# Binding a pyridoxamine 5'-phosphate oxidase family protein

The surface this binder covers combines exposed aromatic side chains with charged ones, spread over loops, helices and strands. It belongs to a pyridoxamine 5'-phosphate oxidase family protein from an unclassified Nocardioides, possibly a single domain of it.

Target: MSDTGRLVDIDATESWALVGQQSVCRIAWTSGDGPVVIPVNHVVHDGALWVRTTAYSKMVREVDDVRVAVLVDDLDRTTHLGWSVQLRGIAQVHYHAEEVPEPVRALQTWAPGTRALWVELQPDQVTGRRLVADG

Starting minibinder, 91 residues: NSYDDLTRYKKGDFKVEYDKYGYLGVEIEEDGETKIVEYFFKKGKVIAINDDEKTKDFDSIEEFKEDIENSDSEFKEVVLEILEIIEELLQ

In silico complex, binder last:
Amino acid sequence: MSDTGRLVDIDATESWALVGQQSVCRIAWTSGDGPVVIPVNHVVHDGALWVRTTAYSKMVREVDDVRVAVLVDDLDRTTHLGWSVQLRGIAQVHYHAEEVPEPVRALQTWAPGTRALWVELQPDQVTGRRLVADG
Amino acid sequence: NSYDDLTRYKKGDFKVEYDKYGYLGVEIEEDGETKIVEYFFKKGKVIAINDDEKTKDFDSIEEFKEDIENSDSEFKEVVLEILEIIEELLQ
């Protein structure tokens, strides 16, 4: 096990840069019928992760003011080397558009009659790891 | 997002959709223009959002009912009718 790779910590600055380079994350939370994890599109702005979802999404009802975990990674399918970043904290649903930064709000929904809502995560824990080859 | 449990209902020219998690959307088309209002019922409070992303918050469903009963809103009758269903679902 130790001969195939080594985990190395990534500091917070590099972790955020890596998260911002990706457009999809996996968000996990505890639902009434057990843990749930789904892939969602995200953007990074001012030390927060922002997820766009629909107004009638079950996620909107269940994550508001609730502790969640978000994972972003980029692992090579053959070597399994690469990196991962976990973000943990309390998520907030924004129902008032003025609470969402303008650069974040610039993303529009294309579905007529469907309103996008934003979920914000200002994490209290950021854990970055890189799996590097051990020679 | 494909994960919805919406019940869809039509009353006259209004299209209504709601779920058991506290969402109500009401839409009407007038002369090629679509108007929609959306309501979120959460922890006894109500948040109302219209097409212009303007919001109004109510600290209770009763406050919301009083506000809409006293309004000139074209959505008034439909929303009040559905509120009976929504209140039962949120129990």

All structures, and all judgments of stronger, weaker or unchanged binding, are computed rather than measured. Each step alters the parent, the best design so far. Residues are the binder's unless assigned to the target.

## 1. E53I

E53, in strand 6, only grazes target R115. With E53I, predicted affinity is maintained. Isoleucine makes no lasting contact, so the glutamate probably contributes little. The parent stays.

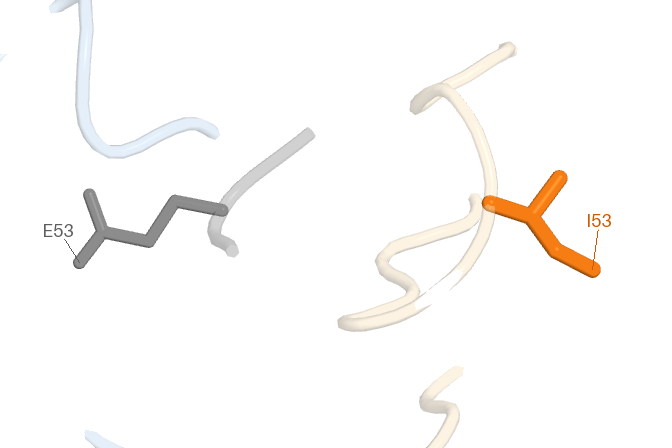
E53I, with the old side chain gray and the new orange; target residues, blue in these close-ups, are too distant to appear. Dashes in these pictures mark polar contacts in a single prediction; the description keeps to bonds found in a majority of the models.

## 2. D57M

D57, in strand 6, hydrogen-bonds to target H96. As long as D57M is included, the binder is predicted to underperform the parent. No reliable pose emerges, plausibly because methionine is a poor substitute for a hydrogen-bonding carboxylate. D57 remains.

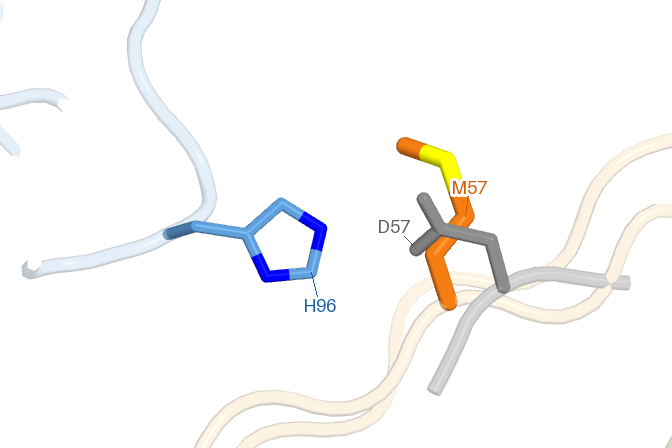
D57M beside target H96.

## 3. I36Y

I36, in strand 4, brushes target G113 and R115. The I36Y variant is predicted to bind more avidly and becomes the parent. Tyrosine packs against R115, its ring probably offering the arginine a broader surface. Salt bridges form from D5 to target K58 and from E17 to target R115, while N50 loses its backbone hydrogen bond to R115.

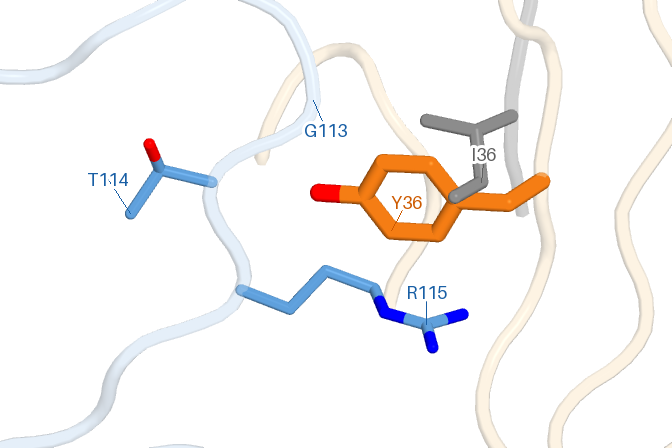
I36Y with target G113, T114 and R115.

## 4. D57E

D57E lengthens the acid that hydrogen-bonds to target H96. Predicted binding holds, and the parent stays. Glutamate keeps the bond and adds packing on H96, though K43 loses a salt bridge to target D65. The carboxylate seems to matter more than its reach.

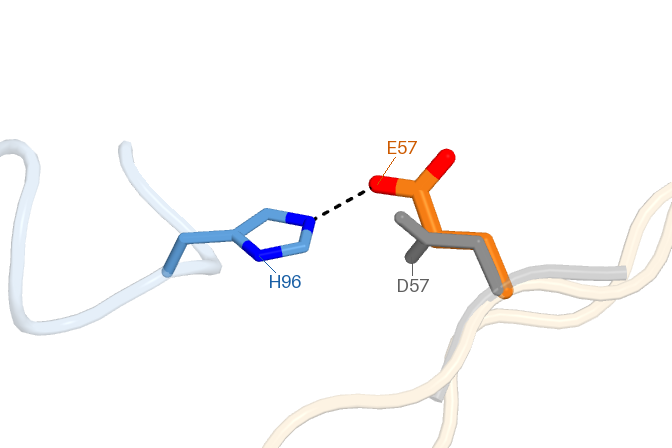
D57E beside target H96.

## 5. Y23L/D57S

Y23, in strand 3, rests on target Y56 and R61, while D57 bonds to target H96. Should Y23L/D57S be made, recognition is expected to deteriorate sharply. The model finds no dependable pose. Losing the ring, the carboxylate or both could be responsible, and the pair is dropped.

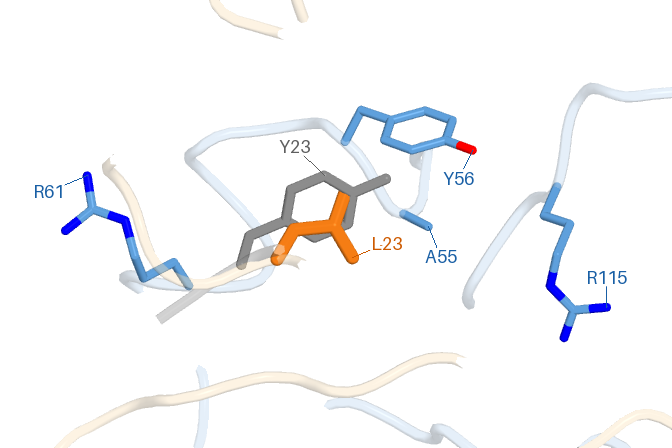
Y23L with target A55, Y56, R61 and R115.

## 6. L6F

L6, in a loop near the N-terminus, packs against target Y56. With L6F, predicted affinity worsens, so leucine stays. Phenylalanine lies against target R61 instead, and the bridge from E17 to target R115 disappears. The ring may fit poorly where leucine sits.

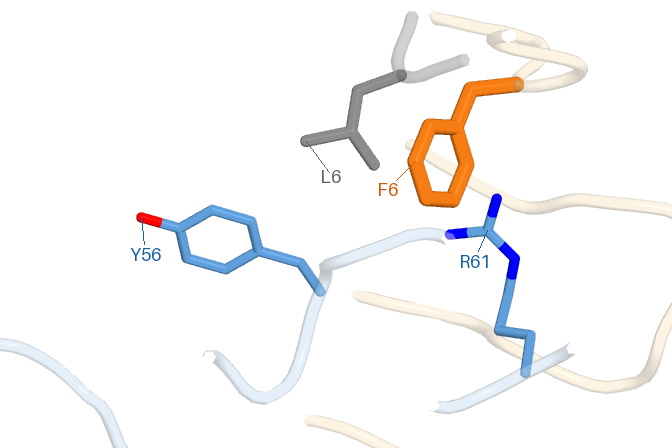
L6F with target Y56 and R61.

## 7. V37A/T55A

V37, in strand 4, has no steady target contact. T55, in strand 6, packs on target H96 and hydrogen-bonds to the backbone of target Y95. With V37A/T55A included, the binder is predicted to track the parent closely. A37 makes no lasting contact, and A55 keeps only the H96 packing, suggesting that the threonine's bond is dispensable. The parent stays.

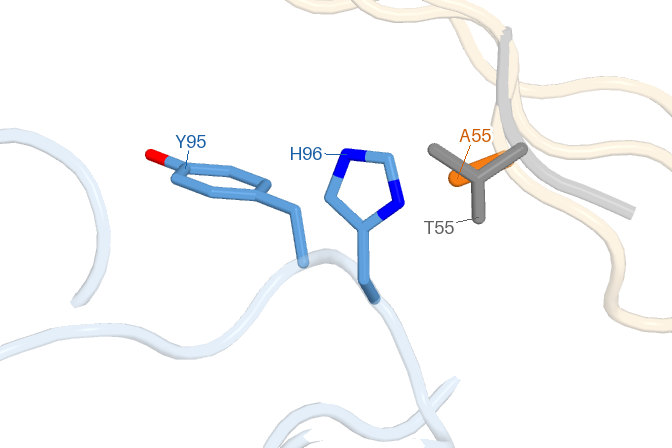
T55A with target Y95 and H96.

## 8. D19E/K43F

D19, in strand 2, packs and forms a salt bridge with target R61, and loop residue K43 pairs with target D65. The D19E/K43F variant is predicted to bind far less avidly and is discarded. It has no convincing pose. Phenylalanine cannot make the lysine's salt bridge, and the longer acid may be misplaced, but their effects cannot be separated.

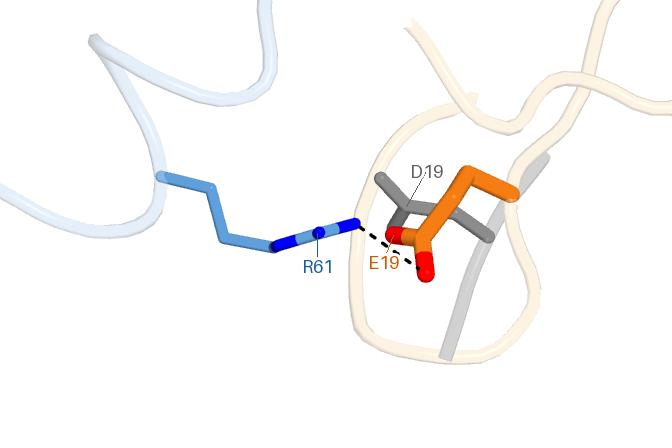
D19E beside target R61.

## 9. E38D/T55A

E38, in strand 4, packs and forms a salt bridge with target R115, while T55 touches target Y95 and H96. Predicted binding with E38D/T55A improves, and both changes are carried forward.

D38 keeps the bridge and packs on target A55, as Y23 now does too. Binder A55 retains the H96 packing. L6 loses contact with target Y56, and E17 with target R115. The shorter acid may allow a closer fit, although neither change is tested alone.

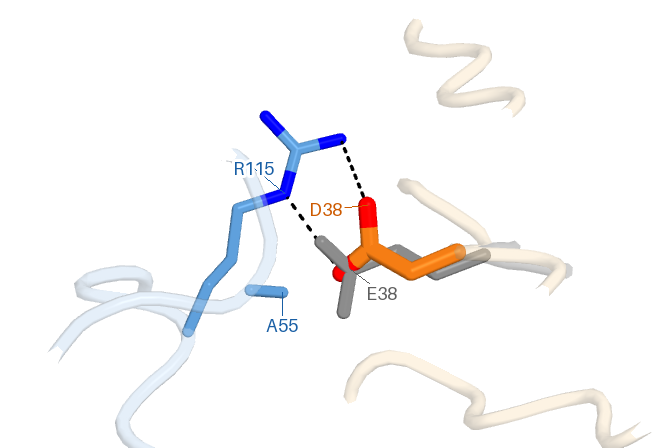
E38D with target A55 and R115.

## 10. F75Y

F75, in helix 2, has no steady contact with the target. Should F75Y be made, recognition is expected to improve, and this design becomes the parent.

Y75 makes no lasting contact either. However, loop residue Y3 now packs on target W29, hydrogen-bonds to target S31 and pairs backbone to backbone with target K58, which loses its bridge to D5. The effect seems indirect, and the contacts do not explain how it arises.

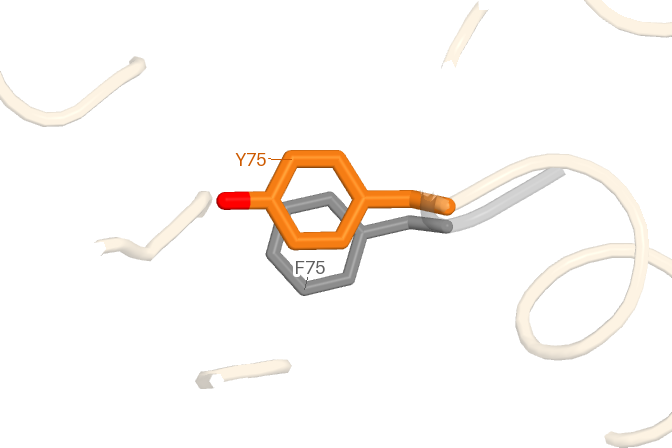
F75Y, with no target residue near enough to draw.

## 11. V37E

In this parent, V37 just grazes target R115. With V37E, predicted affinity is maintained, and valine stays. Glutamate also only grazes R115, apparently ill placed for a salt bridge. Added packing of Y36 on target G113 and D38 on target R115 brings no clear advantage.

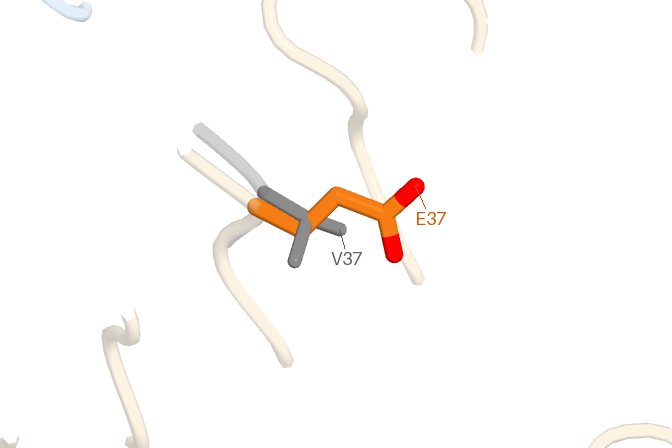
V37E, with no target residue within drawing range.

## 12. Y21E

Y21, in a loop, lies against target K58 and R61. With Y21E included, the binder is predicted to keep pace with the parent, which is retained. Glutamate packs on R61 alone, while target R115 gains a bridge from E17 and packing from D38. An acid may suit this basic patch about as well as a ring.

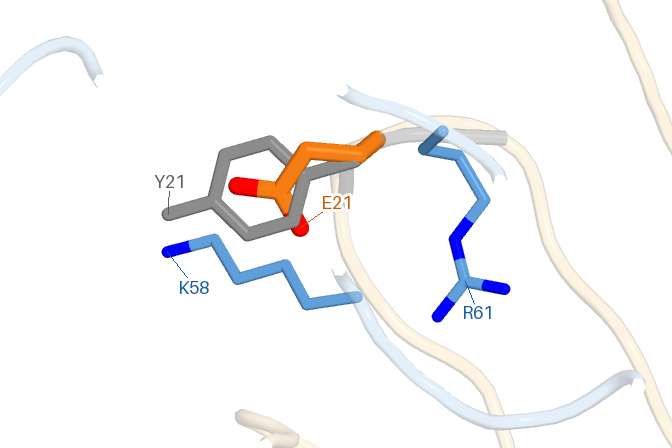
Y21E with target K58 and R61.

## 13. Y23R/V37Q

Y23 packs against target A55, Y56 and R61, and V37 skims target R115. The Y23R/V37Q variant is predicted to bind far less avidly and is set aside. R23 keeps only Y56, Q37 still skims R115, and Y3 loses target W29, S31 and V36. A positive charge near R61 is a plausible cause, especially as position 37 tolerates other changes, but Y23R is not isolated.

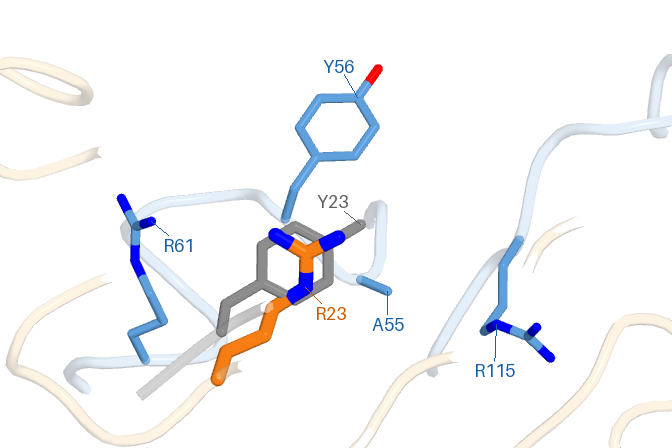
Y23R with target A55, Y56, R61 and R115.

## 14. Y36W

Y36 packs against target R115. Predicted binding with Y36W worsens, so tyrosine stays. Tryptophan touches both target G113 and R115, but Y3 loses a hydrogen bond to target E62. Since tyrosine outperforms isoleucine too, the site may favor a ring of moderate size.

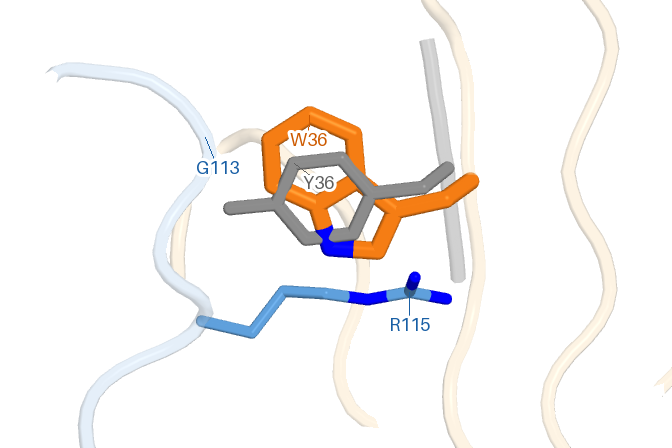
Y36W with target G113 and R115.

## 15. L6D

In the present parent, L6 again rests on target Y56. Should L6D be made, recognition is expected to deteriorate severely, and leucine is kept. Aspartate merely brushes target K58, while Y3 loses its packing on target W29 and V36 and its backbone bond to K58. A well-fitting hydrophobic residue here probably helps seat the N-terminal loop.

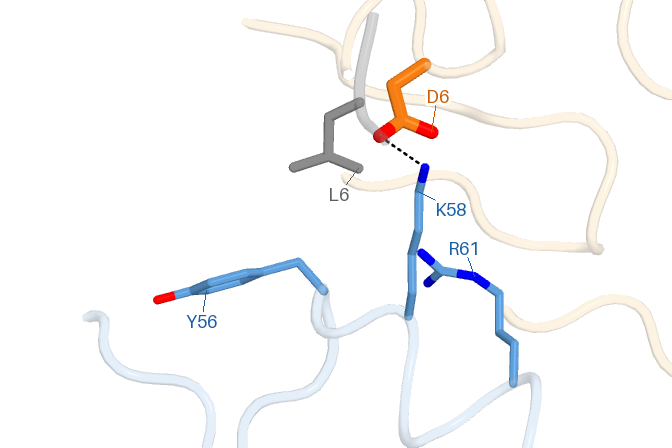
L6D with target Y56, K58 and R61.

## 16. L6M/D38Q

L6 packs on target Y56, while D38 touches target A55 and forms a salt bridge with target R115. With L6M/D38Q, predicted affinity worsens greatly, and the parent stands.

M6 only skims target Y56 and R61, and Q38 skims target A55 and Y56 without the bridge. Y36 gains a hydrogen bond to the backbone of target T114, but Y3 loses target W29, S31 and V36. Looser packing and the missing charge may both contribute.

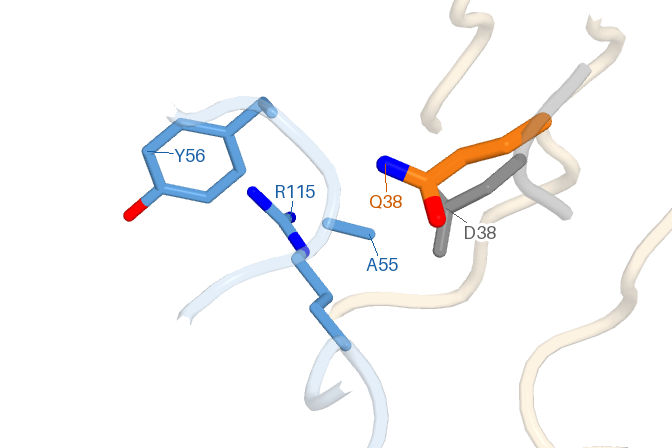
D38Q with target A55, Y56 and R115.

## What the target asks of a binder

The best design, from step 10, carries I36Y/E38D/T55A/F75Y. It has a confidently modelled interface and is predicted to bind far better than the start.

Final binder: NSYDDLTRYKKGDFKVEYDKYGYLGVEIEEDGETKYVDYFFKKGKVIAINDDEKAKDFDSIEEFKEDIENSDSEYKEVVLEILEIIEELLQ

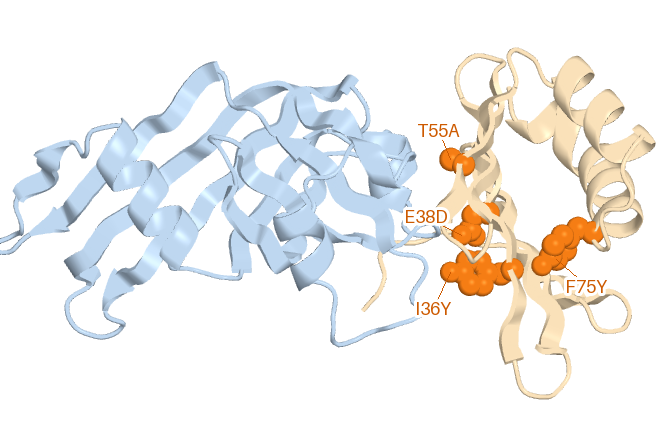
The final complex, with the target pale blue, the binder pale orange and the changed side chains as orange spheres.

The predictions favor rings and acids around the target's arginines: Y36, D38 and E27 at R115, and Y23, Y21 and D19 at R61. They also favor leucine at position 6 against target Y56, an acid at 57 for target H96, and tyrosine at 75, away from the interface.

Y3 anchors the N-terminal loop among target W29, V36 and residues 57 to 62. F40, I47 and I49 supply hydrophobic packing around target Y95, while K42 and K43 meet target D64 and D65. None of these is varied alone, so their roles rest on modelled contacts.

Positions 21, 37, 53 and 55 appear tolerant of the changes tried. The predictions disfavor phenylalanine or aspartate at 6, tryptophan at 36 and methionine at 57. Paired changes that remove the Y23 ring or the charge at 38 or 43 all fare much worse in the models.